The surface this nanobody covers is mostly helical: one helix lined with charged and small hydrophobic side chains, a neighboring pair of tryptophans, and the loops around them. It belongs to a bacterial methylated-DNA--[protein]-cysteine S-methyltransferase, a DNA repair protein.

Target sequence: MTAFSERVYNCVRRVPRGRIINYGSVAALVGEPRAARGVGYALSHLPPGTDVPWWRVVNRRGAISTSRFNGLAQRQRAILESEGVEFDAEGEASWERFGWDPHA

Starting nanobody sequence: EVQLLESGGGEVQPGGSLRLSCAASGFTFSKEIMSWYRQAPGKQREWVSIINNGDYTYYAESVKGRFTISRDNAKNTLYLQMSSLRAEDTAVYYCARLRPYPSRGSDDGDYYWGQGTLVTVKP

Predicted structure:
């Protein structure tokens, strides 16, 4: 577990239920604005029972990134919808409606 | 504590139908995300379907159009209506409740699991 990963986890813990953030924005908030892939890597290595709400992190379009694990994208979407996030026909959530503003 | 008790498994002919039930207790059923998984002999457990706390349902491609997940919140019961059953549907079917903070990799640690009910599609 790296110091970068811990900063990512602490940042993502702040995202409230029903709000979303993209990988690049997490990277910027933790002081590594070019490390969006590193955010994805850190989140993919979370153990079971974590308190980090990784499902609230989506891509820049507000869409769930593809997964090699069968059913994981659908699980992420089911969780976000249970929190009140809505997705359009293209599978994209509105940043205006659902984006988290850490400065508000 | 959390209990999930599956029923409705059995033997059925190809093309037949079965309805699986899962009686839930020990939690507020209506607020929870529920799933069905299955495990055929010698294979890894595979995701079948998921239902959130509202109207949204999702299915694995292998069962889409043949299986329907539903819930009855008044009876604390999850259902899987299976139709057009095939030999490859033979498996132990598990009811599962998603834990509050699931991981992205392991299914075993992300759910409370039932004991399973066997579905056998005969030749």
């Amino acid at each position: 577990m790296t110091a970068f990963s811990e900063r990512v986890y602490n940042c993502v813990r702040r995202v409230p239920r029903g709000r979303i953030i993209n990988y690049g924005s997490v990277a910027a908030l933790v002081g590594e604005p070019r490390a969006a892939r590193g955010v994805g890597y850190a989140l993919s290595h979370l153990p079971p029972g974590t308190d980090v709400p990784w499902w609230r992190v989506v891509n820049r379009r507000g869409a769930i990134s593809t997964s090699r694990f069968n059913g994981l994208a659908q699980r992420q979407r089911a969780i976000l919808e249970s929190e009140g996030v809505e997705f359009d026909a293209e599978g994209e959530a509105s940043w205006e409606r659902f984006g988290w503003d850490p400065h508000a | 504590e959390v209990q999930l008790l599956e029923s409705g498994g059995g033997e059925v002919q190809p093309g037949g139908s079965l309805r699986l039930s899962c009686a839930a207790s020990g939690f507020t059923f209506s607020k929870e995300i529920m799933s069905w998984y299955r495990q055929a002999p010698g294979k890894q457990r595979e995701w079948v379907s998921i239902i959130n706390n509202g109207d949204y349902t999702y299915y694995a491609e292998s069962v889409k159009g043949r299986f329907t997940i539903s819930r009855d919140n008044a009876k604390n019961t999850l259902y899987l209506q299976m139709s057009s059953l095939r030999a490859e549907d033979t498996a132990v079917y598990y009811c599962a409740r998603l834990r509050p903070y699931p991981s992205r990799g392991s299914d075993d640690g992300d759910y409370y699991w039932g004991q399973g009910t066997l579905v056998t599609v005969k030749p």

Residues are numbered sequentially along each chain, not by an antibody scheme. At the start, the binder's CDR1, CDR2 and framework residue W47 lie along the target from N70 to S82, while CDR3 reaches the target's W54, W55 and R75. Nothing here is measured in a laboratory: the structures and the effect of every mutation are computed. Each variant mutates the best binder so far, the incumbent, and is compared with it.

What does Y111T do to a CDR3 tyrosine that rests against the target's R75? The variant ranks far lower, and the starting design stays. No reliable binding arrangement emerges, so there are no new contacts to read. Threonine is probably too short to replace a ring lying along the arginine.

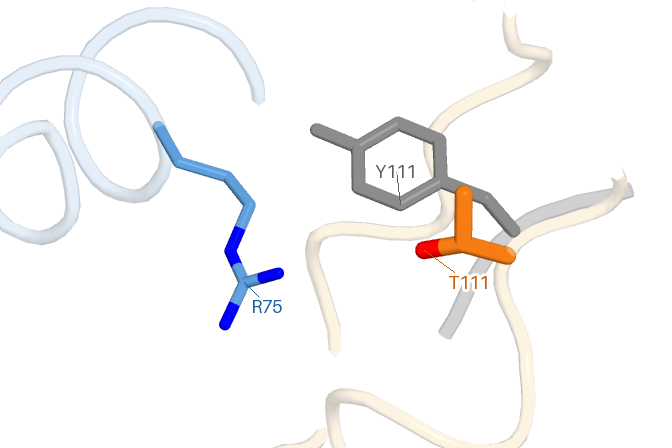
Y111T is overlaid on the incumbent's pose beside target R75, with the old side chain gray, the new one orange and the target blue. These views use one predicted model apiece and draw its polar contacts as dashes; the discussion ignores those that don't recur across predictions.

How does Y111R fare, with a long, charged side chain replacing that same ring against target R75? It is strongly disfavored by the calculation, which again cannot place the binder with confidence. Like charges may repel here, but the two variants together suggest that the tyrosine ring itself matters. Y111 stays.

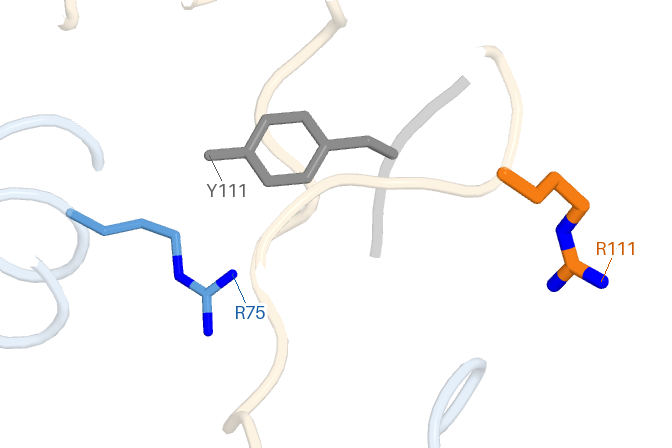
Y111R is overlaid on the incumbent's pose beside target R75.

The binder's D110, also in CDR3, forms a salt bridge with target R75. What follows from D110F? The modelled interaction gets stronger, and this variant becomes the incumbent. F110 lies against the target's W54 and R75, while the binder's L98 loses touch with R75. A broad ring against tryptophan and arginine plausibly repays more than a salt bridge, whose partners must shed water to meet.

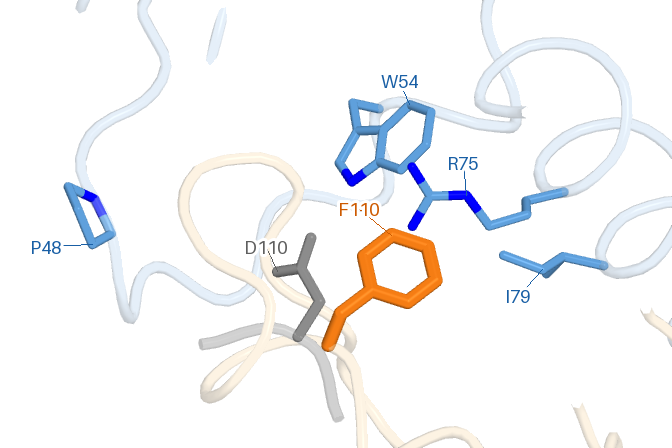
D110F is shown with target P48, W54, R75 and I79.

In CDR2, Y58 covers the target's Q74, R77, A78 and E81 and hydrogen bonds to R77 and E81. Where does Y58S rank? Far lower, with no dependable placement on the target, so Y58 remains. Serine retains a hydroxyl, but presumably can neither reach the same partners nor cover the helix as the ring does.

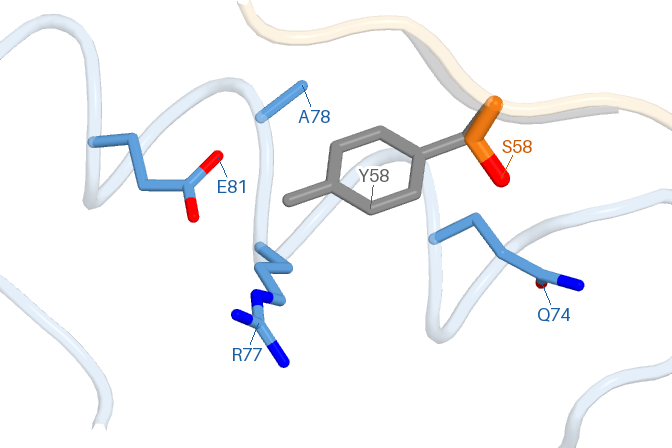
Y58S is overlaid on the incumbent's pose with target Q74, R77, A78 and E81.

What about R104V, at a CDR3 arginine that leans on the target's S44 and W54? The calculation disfavors it heavily, and the incumbent stands. The complex is too uncertain for its contacts to explain why. One possibility is that valine, which branches close to the backbone, suits this part of the loop poorly.

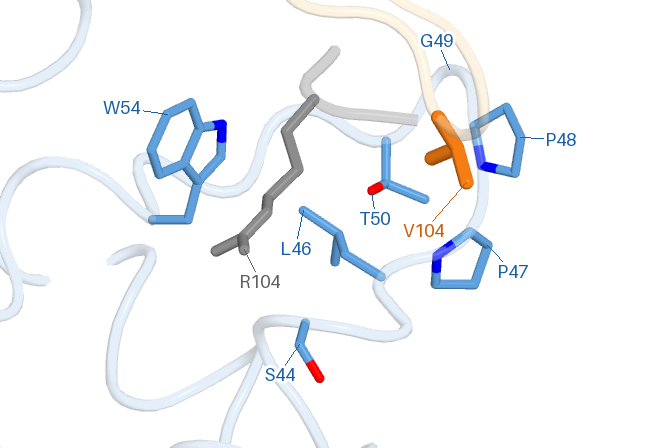
R104V is overlaid on the incumbent's pose near target residues including S44, P48 and W54.

The CDR2 residue I50 sits against the target's R75 and A78. What happens with I50L, which only moves a branch in the side chain? The modelled interaction gets much weaker, leaving no trustworthy pose, and I50 is kept. Since size and hydrophobicity hardly change, the fit against the helix appears to depend on exact shape.

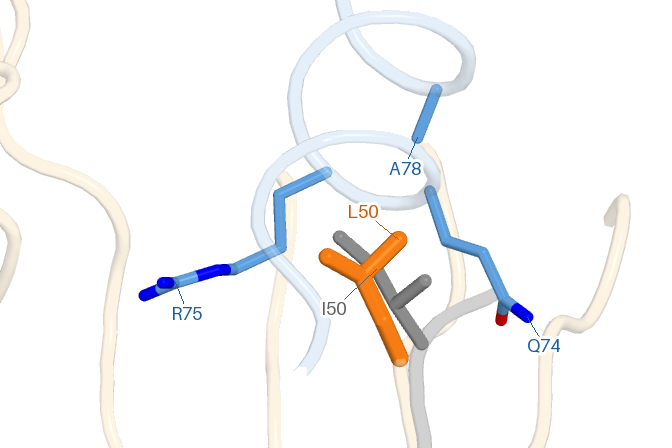
I50L is shown with target Q74, R75 and A78.

In CDR3, P102 touches target W55 and makes a backbone hydrogen bond to target W54. How does P102T compare? It ranks far below the incumbent and is dropped, with the binder's position left unresolved. Proline restricts the backbone and may hold the loop in a shape that meets both tryptophans, a constraint threonine would relax.

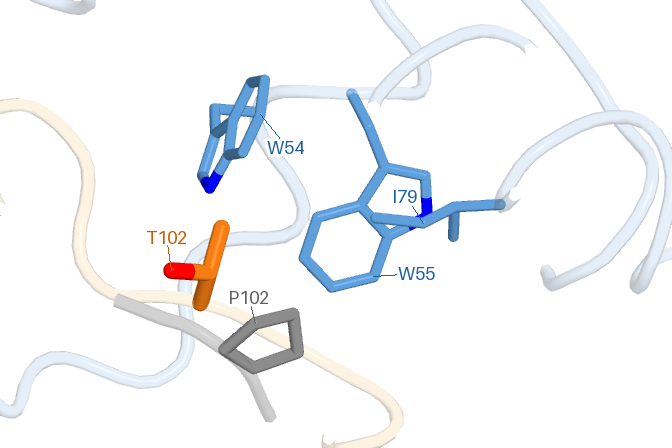
P102T is overlaid on the incumbent's pose with target W54, W55 and I79.

What comes of I33F, which enlarges a CDR1 side chain in contact with the target's I79 and S82? This variant is sharply disfavored, so I33 stays. The calculation finds no convincing way to seat the binder. A likely reading is that the space beside the helix accommodates isoleucine but not a rigid ring.

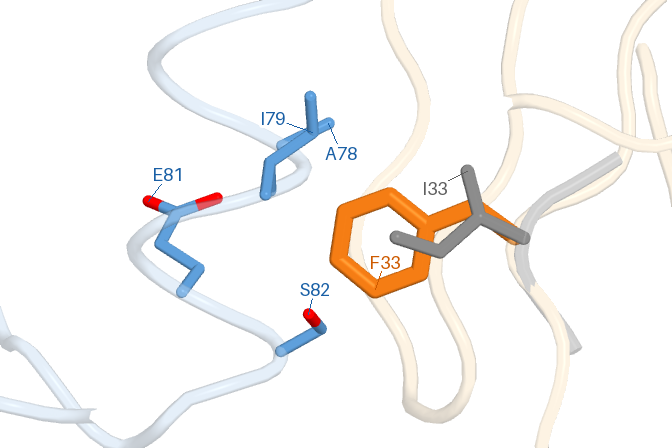
I33F is overlaid on the incumbent's pose with target A78, I79, E81 and S82.

The CDR2 tyrosine Y56 lies against target E81. Which way does Y56S move the design? It ranks higher and is carried forward alongside D110F. S56 now hydrogen bonds to E81, although the binder's N53 loses contact with target S82. A small hydrogen bond donor seems a better partner for this carboxylate than a ring resting on it. Compare the binder's Y58, where the same substitution removes a much more extensively engaged tyrosine.

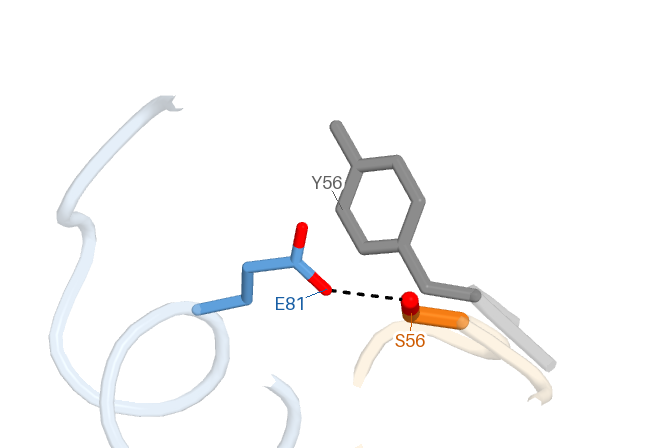
Y56S is shown with target E81.

Nearby in CDR2, G54 has no consistent contact with the target. What is the effect of G54K? The calculation favors it, making this variant the incumbent. K54 settles against target S82, and the binder's N53 regains its own contact there. The added packing may account for the gain. A positive charge near target E81 could also help, though no salt bridge is seen.

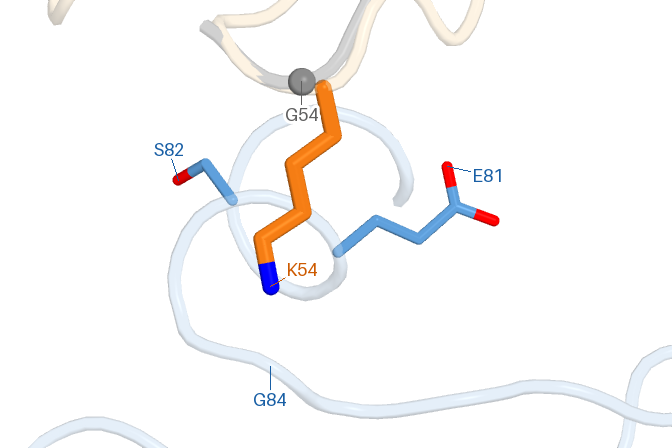
G54K is shown with target E81, S82 and G84.

In this incumbent, the binder's R104 touches the target's S44, W54 and L72. Where does R104P land? About level, so the incumbent keeps R104. Proline still meets S44 and W54 but not L72, and the binder's S103 gains a hydrogen bond to the backbone of target L46. Arginine's charge and length thus look dispensable, at least in this background, and the contrast with valine may come down to loop shape.

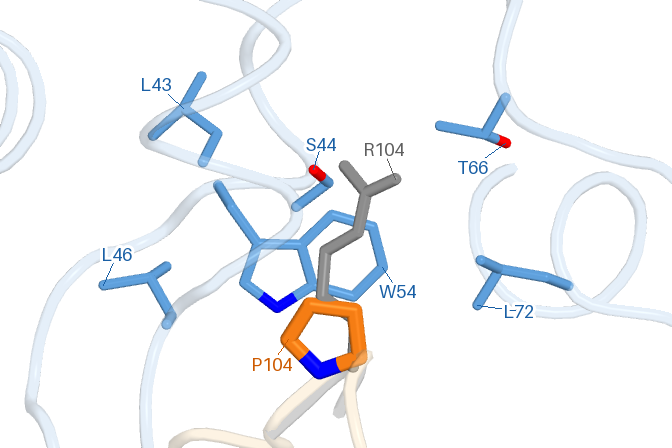
R104P is shown with target residues including S44, L46, W54 and L72.

What does Y59A do to a CDR2 residue that only grazes target Q74? The ranking is essentially unchanged, and the mutation is not retained. A59 makes no lasting contact with the target. Unlike its neighbor Y58, this tyrosine apparently contributes little to the modelled interface.

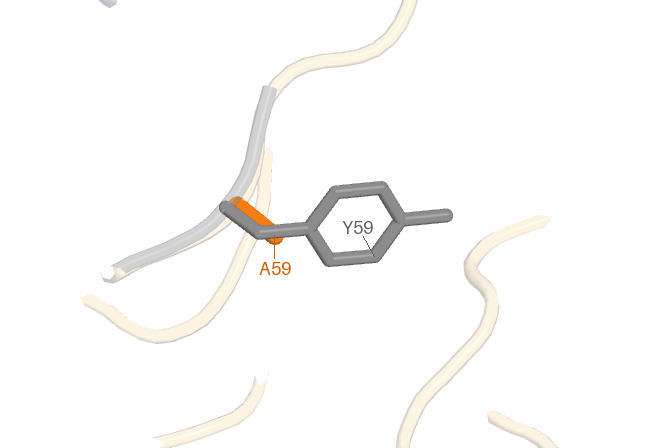
Y59A is shown with no target residue close enough to draw.

By now the binder's F110 nestles among the target's W54, L72, R75 and I79. How does F110I fare? The modelled interaction gets weaker, so F110 stays. Isoleucine touches only R75. The binder's L98 regains contact with that arginine, but in the framework Y37 loses its hydrogen bond to it, and W47 loses both its contact with R75 and its backbone hydrogen bond to target N70. Hydrophobicity alone seems insufficient, and the ring's reach probably helps seat the surrounding interface.

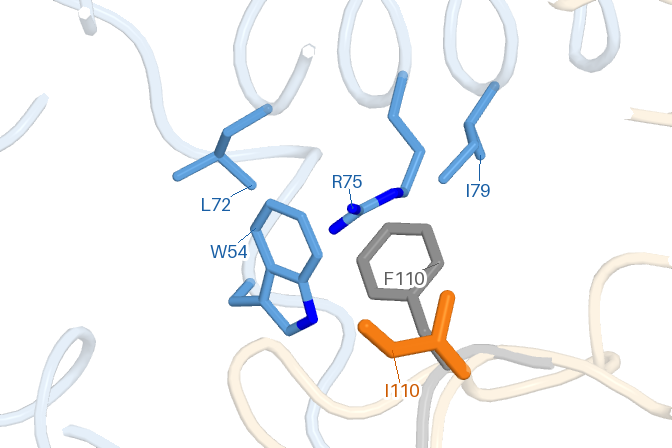
F110I is shown with target W54, L72, R75 and I79.

In CDR2, N52 touches target A78 and hydrogen bonds to its backbone. What results from N52P? The variant ranks much lower and is set aside. Proline still touches A78, but it has no donor for the hydrogen bond. That loss is a likely cause, perhaps together with strain in the CDR2 backbone.

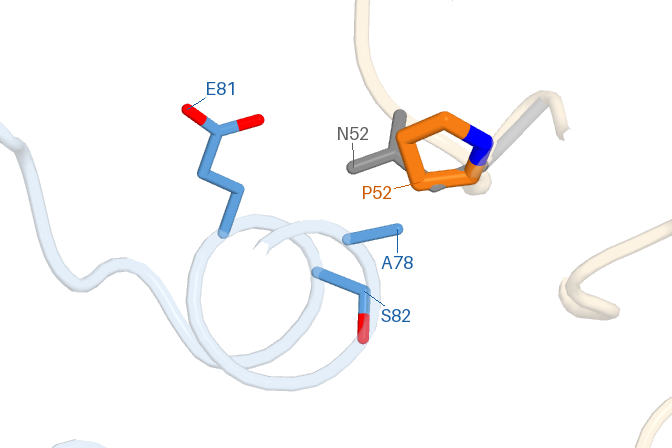
N52P is shown with target A78, E81 and S82.

The binder's L98, near the beginning of CDR3, rests on target I79. How does the calculation treat L98K? It is strongly disfavored, and L98 is kept. Lysine still reaches I79, while the binder's Y101 shifts from the target's V52 and P53 to T50. A charge beside a hydrophobic residue is probably costly, and the different shape may also disturb the loop.

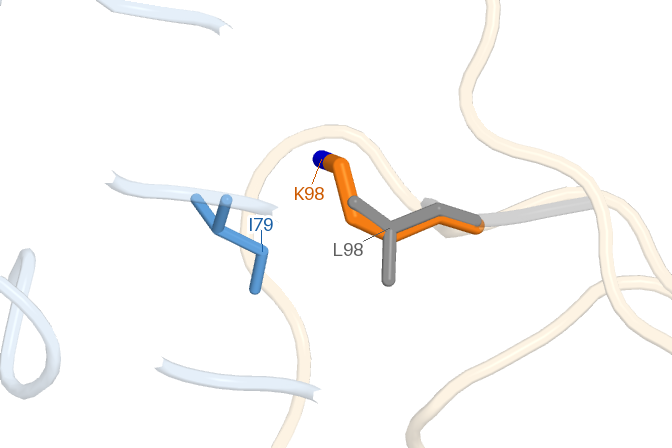
L98K is shown with target I79.

And what of L98F, which replaces the same leucine on target I79 with an aromatic ring? The modelled interaction gets far weaker, leaving the incumbent in place. F98 keeps the I79 contact, but the binder's W47 loses its backbone hydrogen bond to target N70, and its Y101 and R104 part from target V52 and L72, respectively. Since both charged and uncharged replacements rank far lower, leucine's size and shape seem to be what lets the other contacts form.

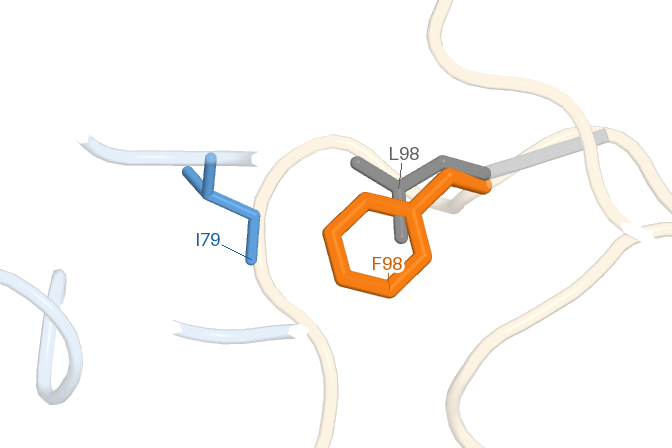
L98F is shown with target I79.

The best design overall carries G54K, Y56S and D110F. It ranks far higher than the start, and its interface is predicted with confidence.

Final nanobody sequence: EVQLLESGGGEVQPGGSLRLSCAASGFTFSKEIMSWYRQAPGKQREWVSIINNKDSTYYAESVKGRFTISRDNAKNTLYLQMSSLRAEDTAVYYCARLRPYPSRGSDDGFYYWGQGTLVTVKP

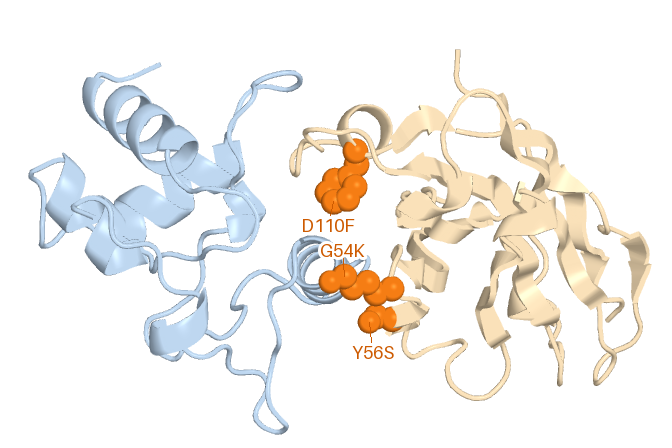
The whole final complex is shown with the target pale blue, the binder pale orange and the side chains that differ from the start as orange spheres.

Against this target, the predictions favor aromatic rings around its R75: phenylalanine at binder position 110, which also reaches target W54, L72 and I79, and tyrosine at 111. Along the target helix, they favor closely fitted aliphatic side chains at the binder's I33, I50 and L98, with hydrogen bonds from its N52 and Y58. Near target E81 and S82, they prefer serine at binder position 56 and lysine at 54. Beside the target's tryptophans, they favor proline at binder position 102 and accept arginine or proline at 104, while position 59, at the edge of the interface, can do without its ring.

The changes to avoid, by these predictions, are removing the rings at binder positions 58, 110 and 111, enlarging or reshaping the side chains at 33, 50 and 98, and introducing proline at 52, threonine at 102 or valine at 104.